# Substitutions in a minibinder designed against a Pseudomonas YafO family toxin

The target was a type II toxin-antitoxin system YafO family toxin from Pseudomonas.

Target sequence: MVSVLLGRDLFSDLGWQAALDLAHEFQQYKSGLISFGGMFGRDKRFSWPKEAVEHELRHIHLEEESVLDAWDFLERNYAQRGFTQDNFTSNKILVYGHAWDVRYSPYILIAILSPDGHAKMDDKDVMDDLVEQYLEVKAEYSADPDENPLLLR

Starting binder sequence: QEPSYREFRKALLKYYENGIPILKERIEELEEKIKKLEEENKDGDEEIEEEIEFLKRKIKELEKRLEELKELIKELKEELEKAEEEEQ

Structure prediction before any mutation:
């Protein structure tokens, strides 16, 4: 099982129950216990801005009410060739990174960009703030990996 | 602040505890699938043998997680007990 670490701002924004549910489902997805098409769709590295690329941040599309019918259609039509995870798109975006280390190497969940997730990803000030948040969470984790209360092992 | 983290850790404990029977049931389901495939594969069909080996690897991963959950449950219970004692 992969480890998942919630950023403090994300935890505060969601509250503890929703944050736990998100992190647990993300852990199952990255561990291969559940597949895309439910809660999680398109999952890509950022290609911009420079700092997000340098730190290998990623974004994953989340299921939301506006795409429920579209994602249901995609899931049910496996017989049609060419459908991939990249087809599961939405405007609700989870931003995250993967902090490689010798301890837990956690995926760090940073923020949900909603509404208008794509517009927010195009905003340099938004993205620079997310990179800063990622680096702060990573640094706090690295200083004391075994004492982080927001870590799911 | 701290109460929020404590509630999160209590809920996480419940998630780990609930994971035990879920993983056990899934392992049993995969074992039954393997048993059926082995009974049907008297001719040694290579695709069926590959599926059996895939399922066996998946069972080993689930068994490893089951043992990890047991350790995590123990650790988290000790953490929460210590926190309660310090509040009194």
């Amino acid at each position: 099982m992969v480890s998942v670490l919630l950023g403090r701002d994300l935890f505060s924004d969601l509250g503890w129950q929703a944050a736990l549910d998100l992190a647990h489902e993300f852990q199952q997805y990255k561990s291969g216990l559940i597949s895309f098409g439910g809660m999680f769709g398109r999952d890509k590295r950022f290609s911009w801005p420079k700092e997000a690329v340098e730190h290998e941040l990623r974004h994953i599309h989340l299921e939301e009410e506006s795409v429920l019918d579209a994602w249901d259609f995609l899931e049910r039509n496996y017989a049609q060739r060419g459908f991939t995870q990249d087809n599961f798109t939405s405007n609700k975006i989870l931003v995250y990174g993967h902090a490689w280390d010798v301890r837990y190497s956690p995926y760090i969940l940073i923020a949900i960009l909603s509404p208008d997730g794509h517009a927010k990803m195009d905003d340099k000030d938004v993205m620079d703030d997310l990179v800063e948040q990622y680096l702060e969470v990573k640094a706090e984790y690295s200083a004391d990996p075994d004492e982080n209360p927001l870590l799911l092992r | 602040q701290e109460p929020s983290y404590r509630e999160f850790r209590k809920a996480l404990l419940k998630y780990y505890e609930n994971g035990i029977p879920i993983l056990k049931e899934r392992i049993e389901e995969l074992e039954e699938k393997i048993k059926k495939l082995e009974e049907e594969n008297k001719d040694g069909d290579e695709e069926i043998e590959e599926e059996i080996e895939f399922l066996k690897r998946k069972i080993k991963e689930l068994e490893k997680r089951l043992e990890e959950l047991k350790e995590l449950i123990k650790e988290l219970k000790e953490e929460l007990e210590k926190a309660e004692e310090e509040e009194q």

All structures were computational models of the target with its binder, and all binding outcomes were predicted from them rather than measured.

## Step 1: L12G

L12G scored far below the parent sequence, which at this point was the starting design. L12, in the binder's first helix, had packed against target L20 and L152, whereas the glycine variant could not be placed reliably on the target. Glycine removes the hydrophobic side chain and tends to destabilize helices, and either effect could have contributed.

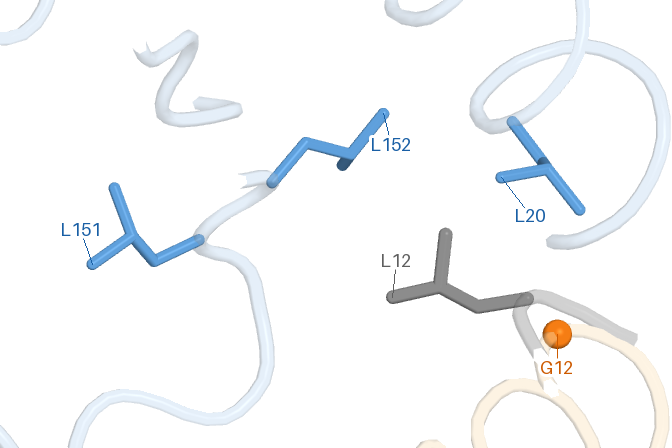
L12G overlaid on the parent pose near target L20, L151 and L152, with the old side chain in gray, the new residue in orange and target residues in blue. Only one of the repeated predictions is pictured each time, with dashes for its possible hydrogen bonds; the text counts only contacts that most of the models share.

## Step 2: L72F

With L72F, the design fell far below the parent sequence. L72, in the binder's second helix, had rested against R153, the target's last residue. Phenylalanine yielded no dependable binding arrangement, possibly because its rigid ring was too bulky for that space.

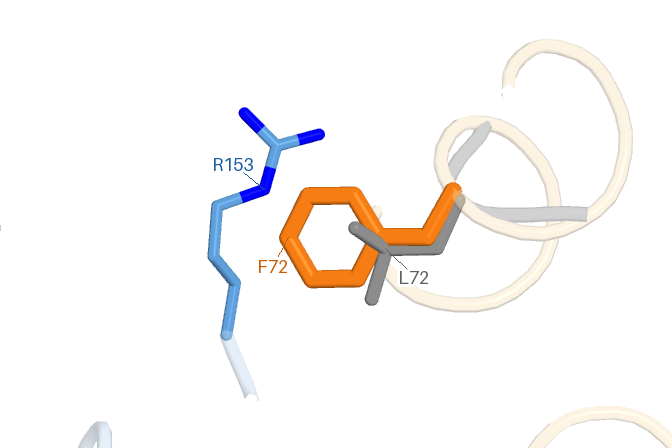
L72F beside target R153.

## Step 3: L12Q

L12Q also scored far below the parent sequence. The leucine's packing against target L20 and L152 gave way to an uncertain complex. Since glutamine suits a helix and is not far from leucine in size, this result and L12G together suggested a need for a nonpolar side chain between the target leucines.

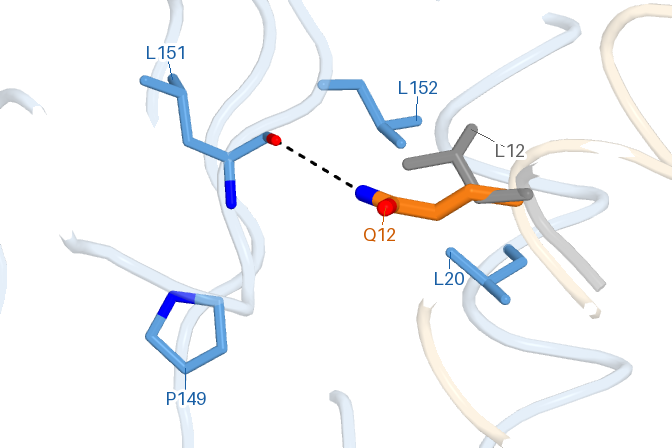
L12Q with target L20, P149, L151 and L152.

## Step 4: S4L

S4L scored about level with the parent sequence and was not kept. Serine and leucine both touched target F11 from near the start of the first helix. The larger hydrophobic side chain found no new partner, consistent with a position at the rim of the interface.

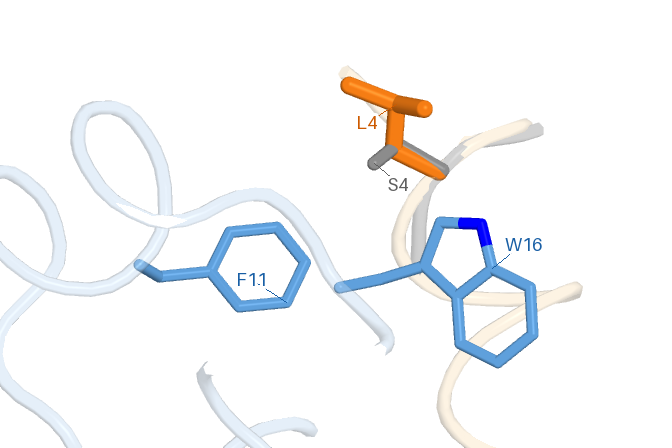
S4L near target F11 and W16.

## Step 5: F8P

The F8P variant scored far below the parent sequence. From the first helix, F8 had reached a hydrophobic patch formed by target L6, F11, W16, L20, L150 and L152. With proline, the binder's position was unresolved. Losing the aromatic ring and disrupting the helix backbone were both plausible causes, which this substitution could not separate.

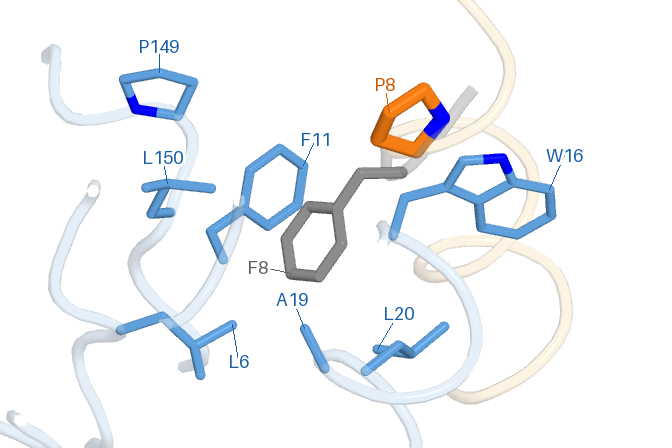
F8P overlaid on the parent pose among target L6, F11, W16, A19, L20, P149 and L150.

## Step 6: Y15K

Y15K scored above the parent sequence and was carried forward. Y15, in the first helix, had packed against target L20 and H24 and hydrogen-bonded to target D21. Lysine preserved the packing and replaced the hydrogen bond with a salt bridge to D21. The gain probably came from pairing opposite charges while the lysine's aliphatic stem still covered the neighboring surface.

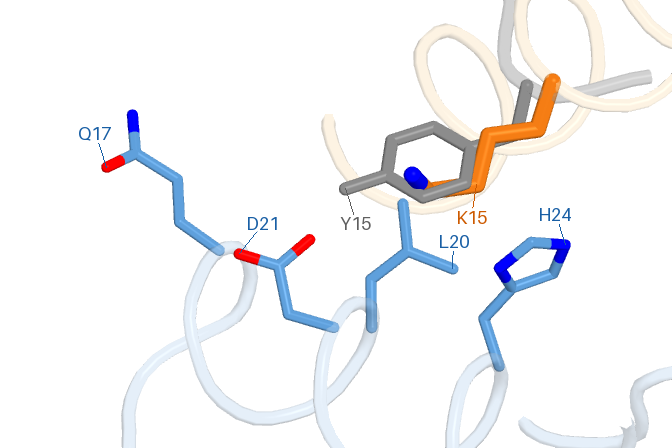
Y15K with target Q17, L20, D21 and H24.

## Step 7: R9A

R9A scored far below the parent sequence, which now contained K15. Binder R9 had reached from the first helix to the target's C-terminal loop, packing on P149 and hydrogen-bonding to the backbone of P149 and L151. Alanine cannot make such side-chain bonds, and no convincing complex emerged, suggesting that the arginine helped anchor the loop.

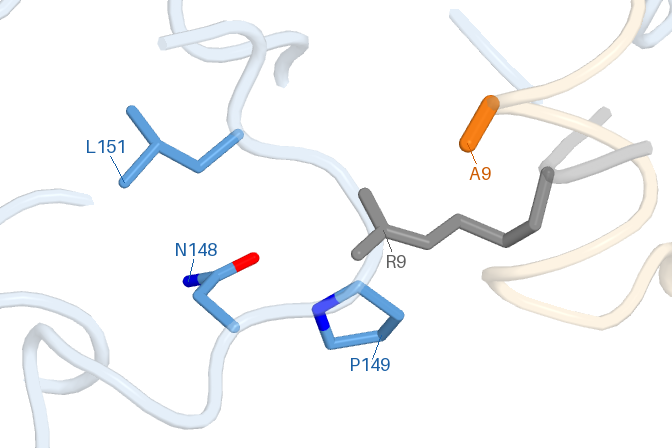
R9A near target N148, P149 and L151.

## Step 8: E75Y

E75Y placed the design below the parent sequence. E75, in the second helix, had formed a salt bridge with target R153, whereas tyrosine only grazed target D146 and E147. Elsewhere, binder K15 lost its salt bridge to target D21, and binder E79 came close to the like-charged target E147. These less favorable electrostatics likely explained the decline.

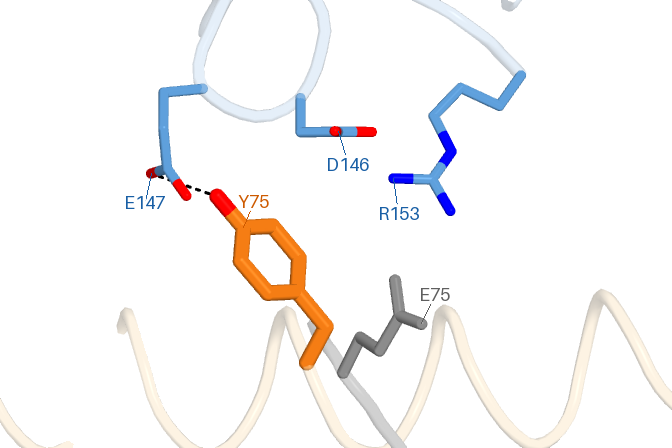
E75Y with target D146, E147 and R153.

## Step 9: L72V

L72V scored above the parent sequence and was retained alongside Y15K. Valine packed against target R153 as leucine had. Binder Y16 also gained contact with target Q27, while binder S4 lost contact with target F11. Taken with L72F, this suggested that a compact side chain let the binder settle more comfortably against the target's C terminus.

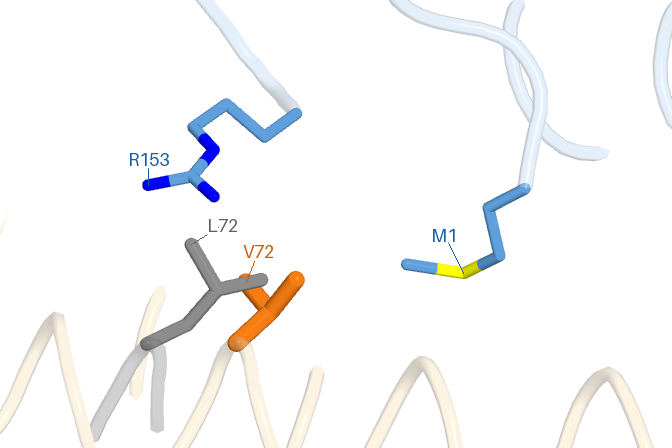
L72V near target M1 and R153.

## Step 10: R26K

R26K scored far below the parent sequence, now the Y15K+L72V design. R26, in the first helix, had only brushed target L33, yet the lysine variant had no well-defined placement. The contacts did not explain so large an effect from a substitution that preserved charge.

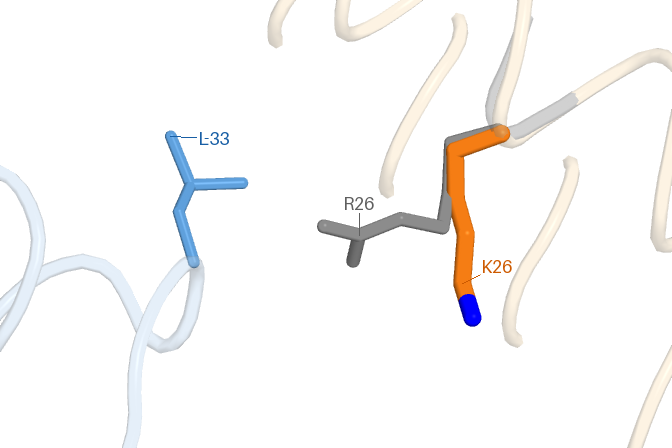
R26K overlaid on the parent pose beside target L33.

## Step 11: E7Q

E7Q left the design roughly even with the parent sequence and was not adopted. At this first-helix position, glutamate and glutamine both packed against target W16 and hydrogen-bonded to it, so the negative charge appeared dispensable. New contacts from binder S4 to target F11 and W16 brought no evident benefit.

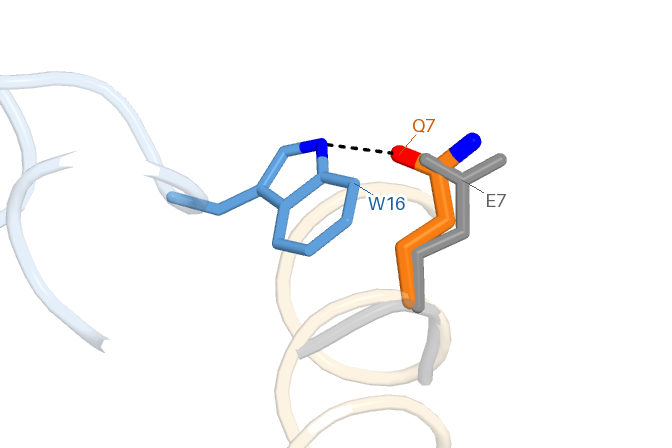
E7Q beside target W16.

## Step 12: Y5D

Introducing Y5D sent the design far below the parent sequence. Y5, early in the first helix, had lain against target F11, P149 and L150, and the aspartate variant lacked a credible docking position. A short, charged side chain was presumably a poor replacement for a ring covering this nonpolar surface.

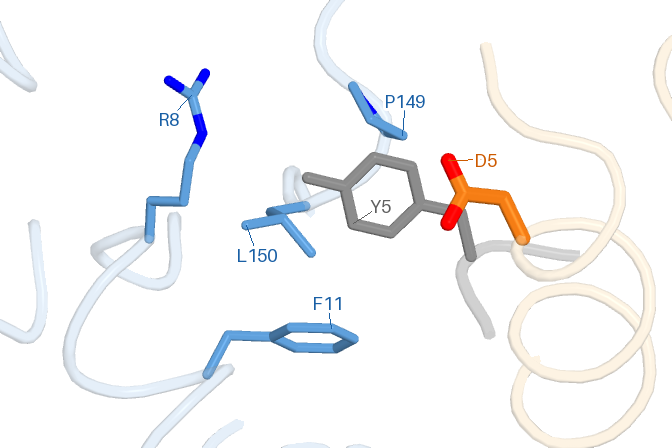
Y5D overlaid on the parent pose near target R8, F11, P149 and L150.

## Step 13: E79K

E79K scored far below the parent sequence. E79, in the second helix, had no consistent target partner, whereas lysine formed a salt bridge with target E147 and a hydrogen bond to the backbone of target D146. Binder S4 also gained contact with target F11 and W16, and binder Y16 bonded to the backbone of target R153.

However, binder R9 lost its hydrogen bonds to the backbone of target P149 and L151, and binder K15 no longer packed on target D21. The new charge pair may have pulled the target's C-terminal region away from R9, whose importance R9A had already suggested.

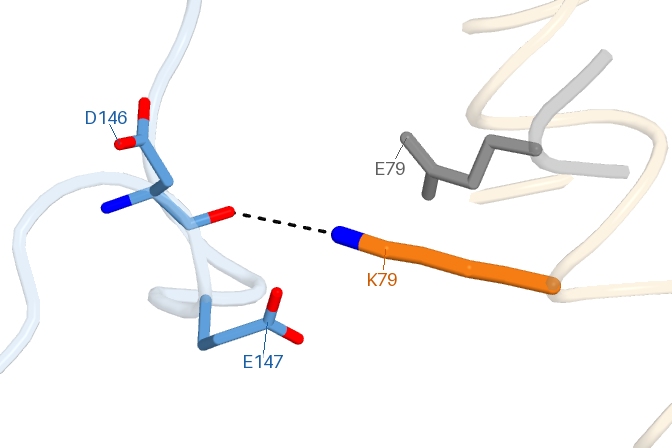
E79K with target D146 and E147.

## Step 14: R65F

The R65F design came in far below the parent sequence. R65, in the second helix, had packed against target M1, and with phenylalanine the modeled complex was unreliable. Although an aromatic ring can pack well against methionine, this site may have required the flexibility or polar tip of arginine.

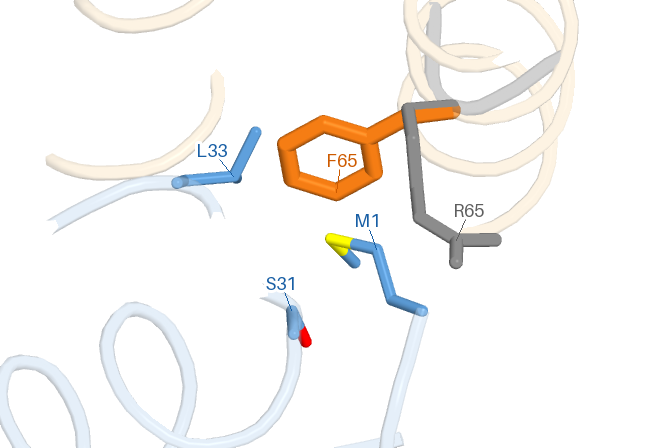
R65F overlaid on the parent pose near target M1, S31 and L33.

## Step 15: R57N

R57N scored on a par with the parent sequence, which was left unchanged. Neither arginine nor asparagine at this second-helix position made lasting contact with the target, consistent with the neutral result.

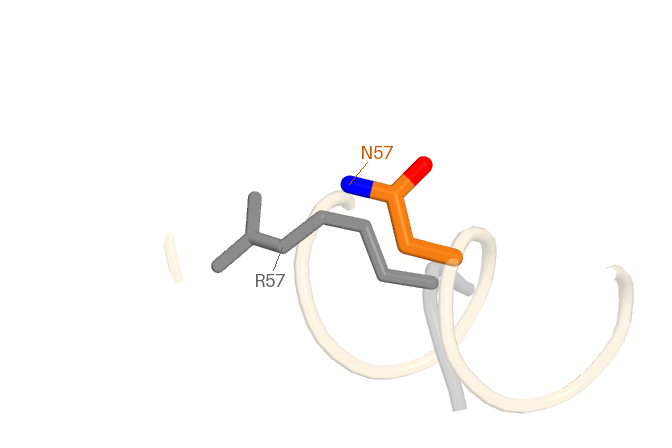
R57N, with no target residue close enough to be drawn.

## Final design and target preferences

The best design carried Y15K+L72V. It scored far above the starting sequence, and its interface was predicted with confidence.

Final binder sequence: QEPSYREFRKALLKKYENGIPILKERIEELEEKIKKLEEENKDGDEEIEEEIEFLKRKIKELEKRLEELKEVIKELKEELEKAEEEEQ

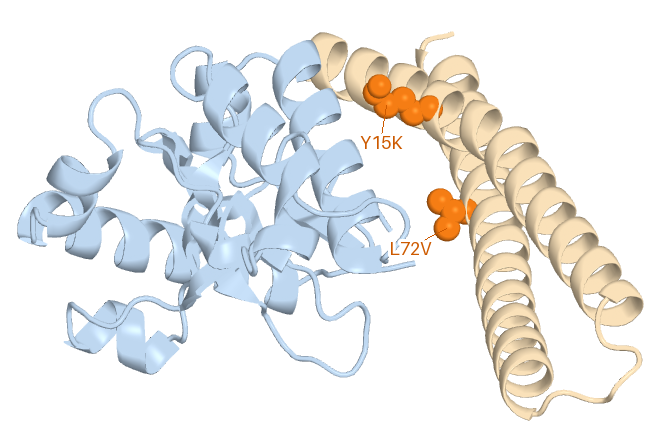
The final complex, with the target in pale blue, the binder in pale orange and the substituted side chains K15 and V72 as orange spheres.

The predictions favored a hydrophobic center on the binder's first helix, with aromatic Y5 and F8 and aliphatic L12 covering the target patch around F11, W16, L20, L150 and L152. Around this center, they favored binder R9 bonding to the backbone of the target's C-terminal loop and a lysine at binder position 15 pairing with target D21. Binder A11 against target W16 and binder Y16 against target M1, H24 and Q27 also contributed contacts, but were never varied.

On the second helix, the predictions favored compact V72 and acidic E75 against target R153, together with R65 against target M1. The untested binder residues E68 and L69 also contacted M1. Binder positions 4, 7 and 57 tolerated the substitutions tried.

The models disfavored glycine or glutamine at binder position 12, proline at 8, aspartate at 5, alanine at 9, the aromatic residues tried at 65, 72 and 75, and, for unclear reasons, lysine at 26. They also disfavored lysine at 79, where a new salt bridge came with the loss of the hydrogen bonds from R9.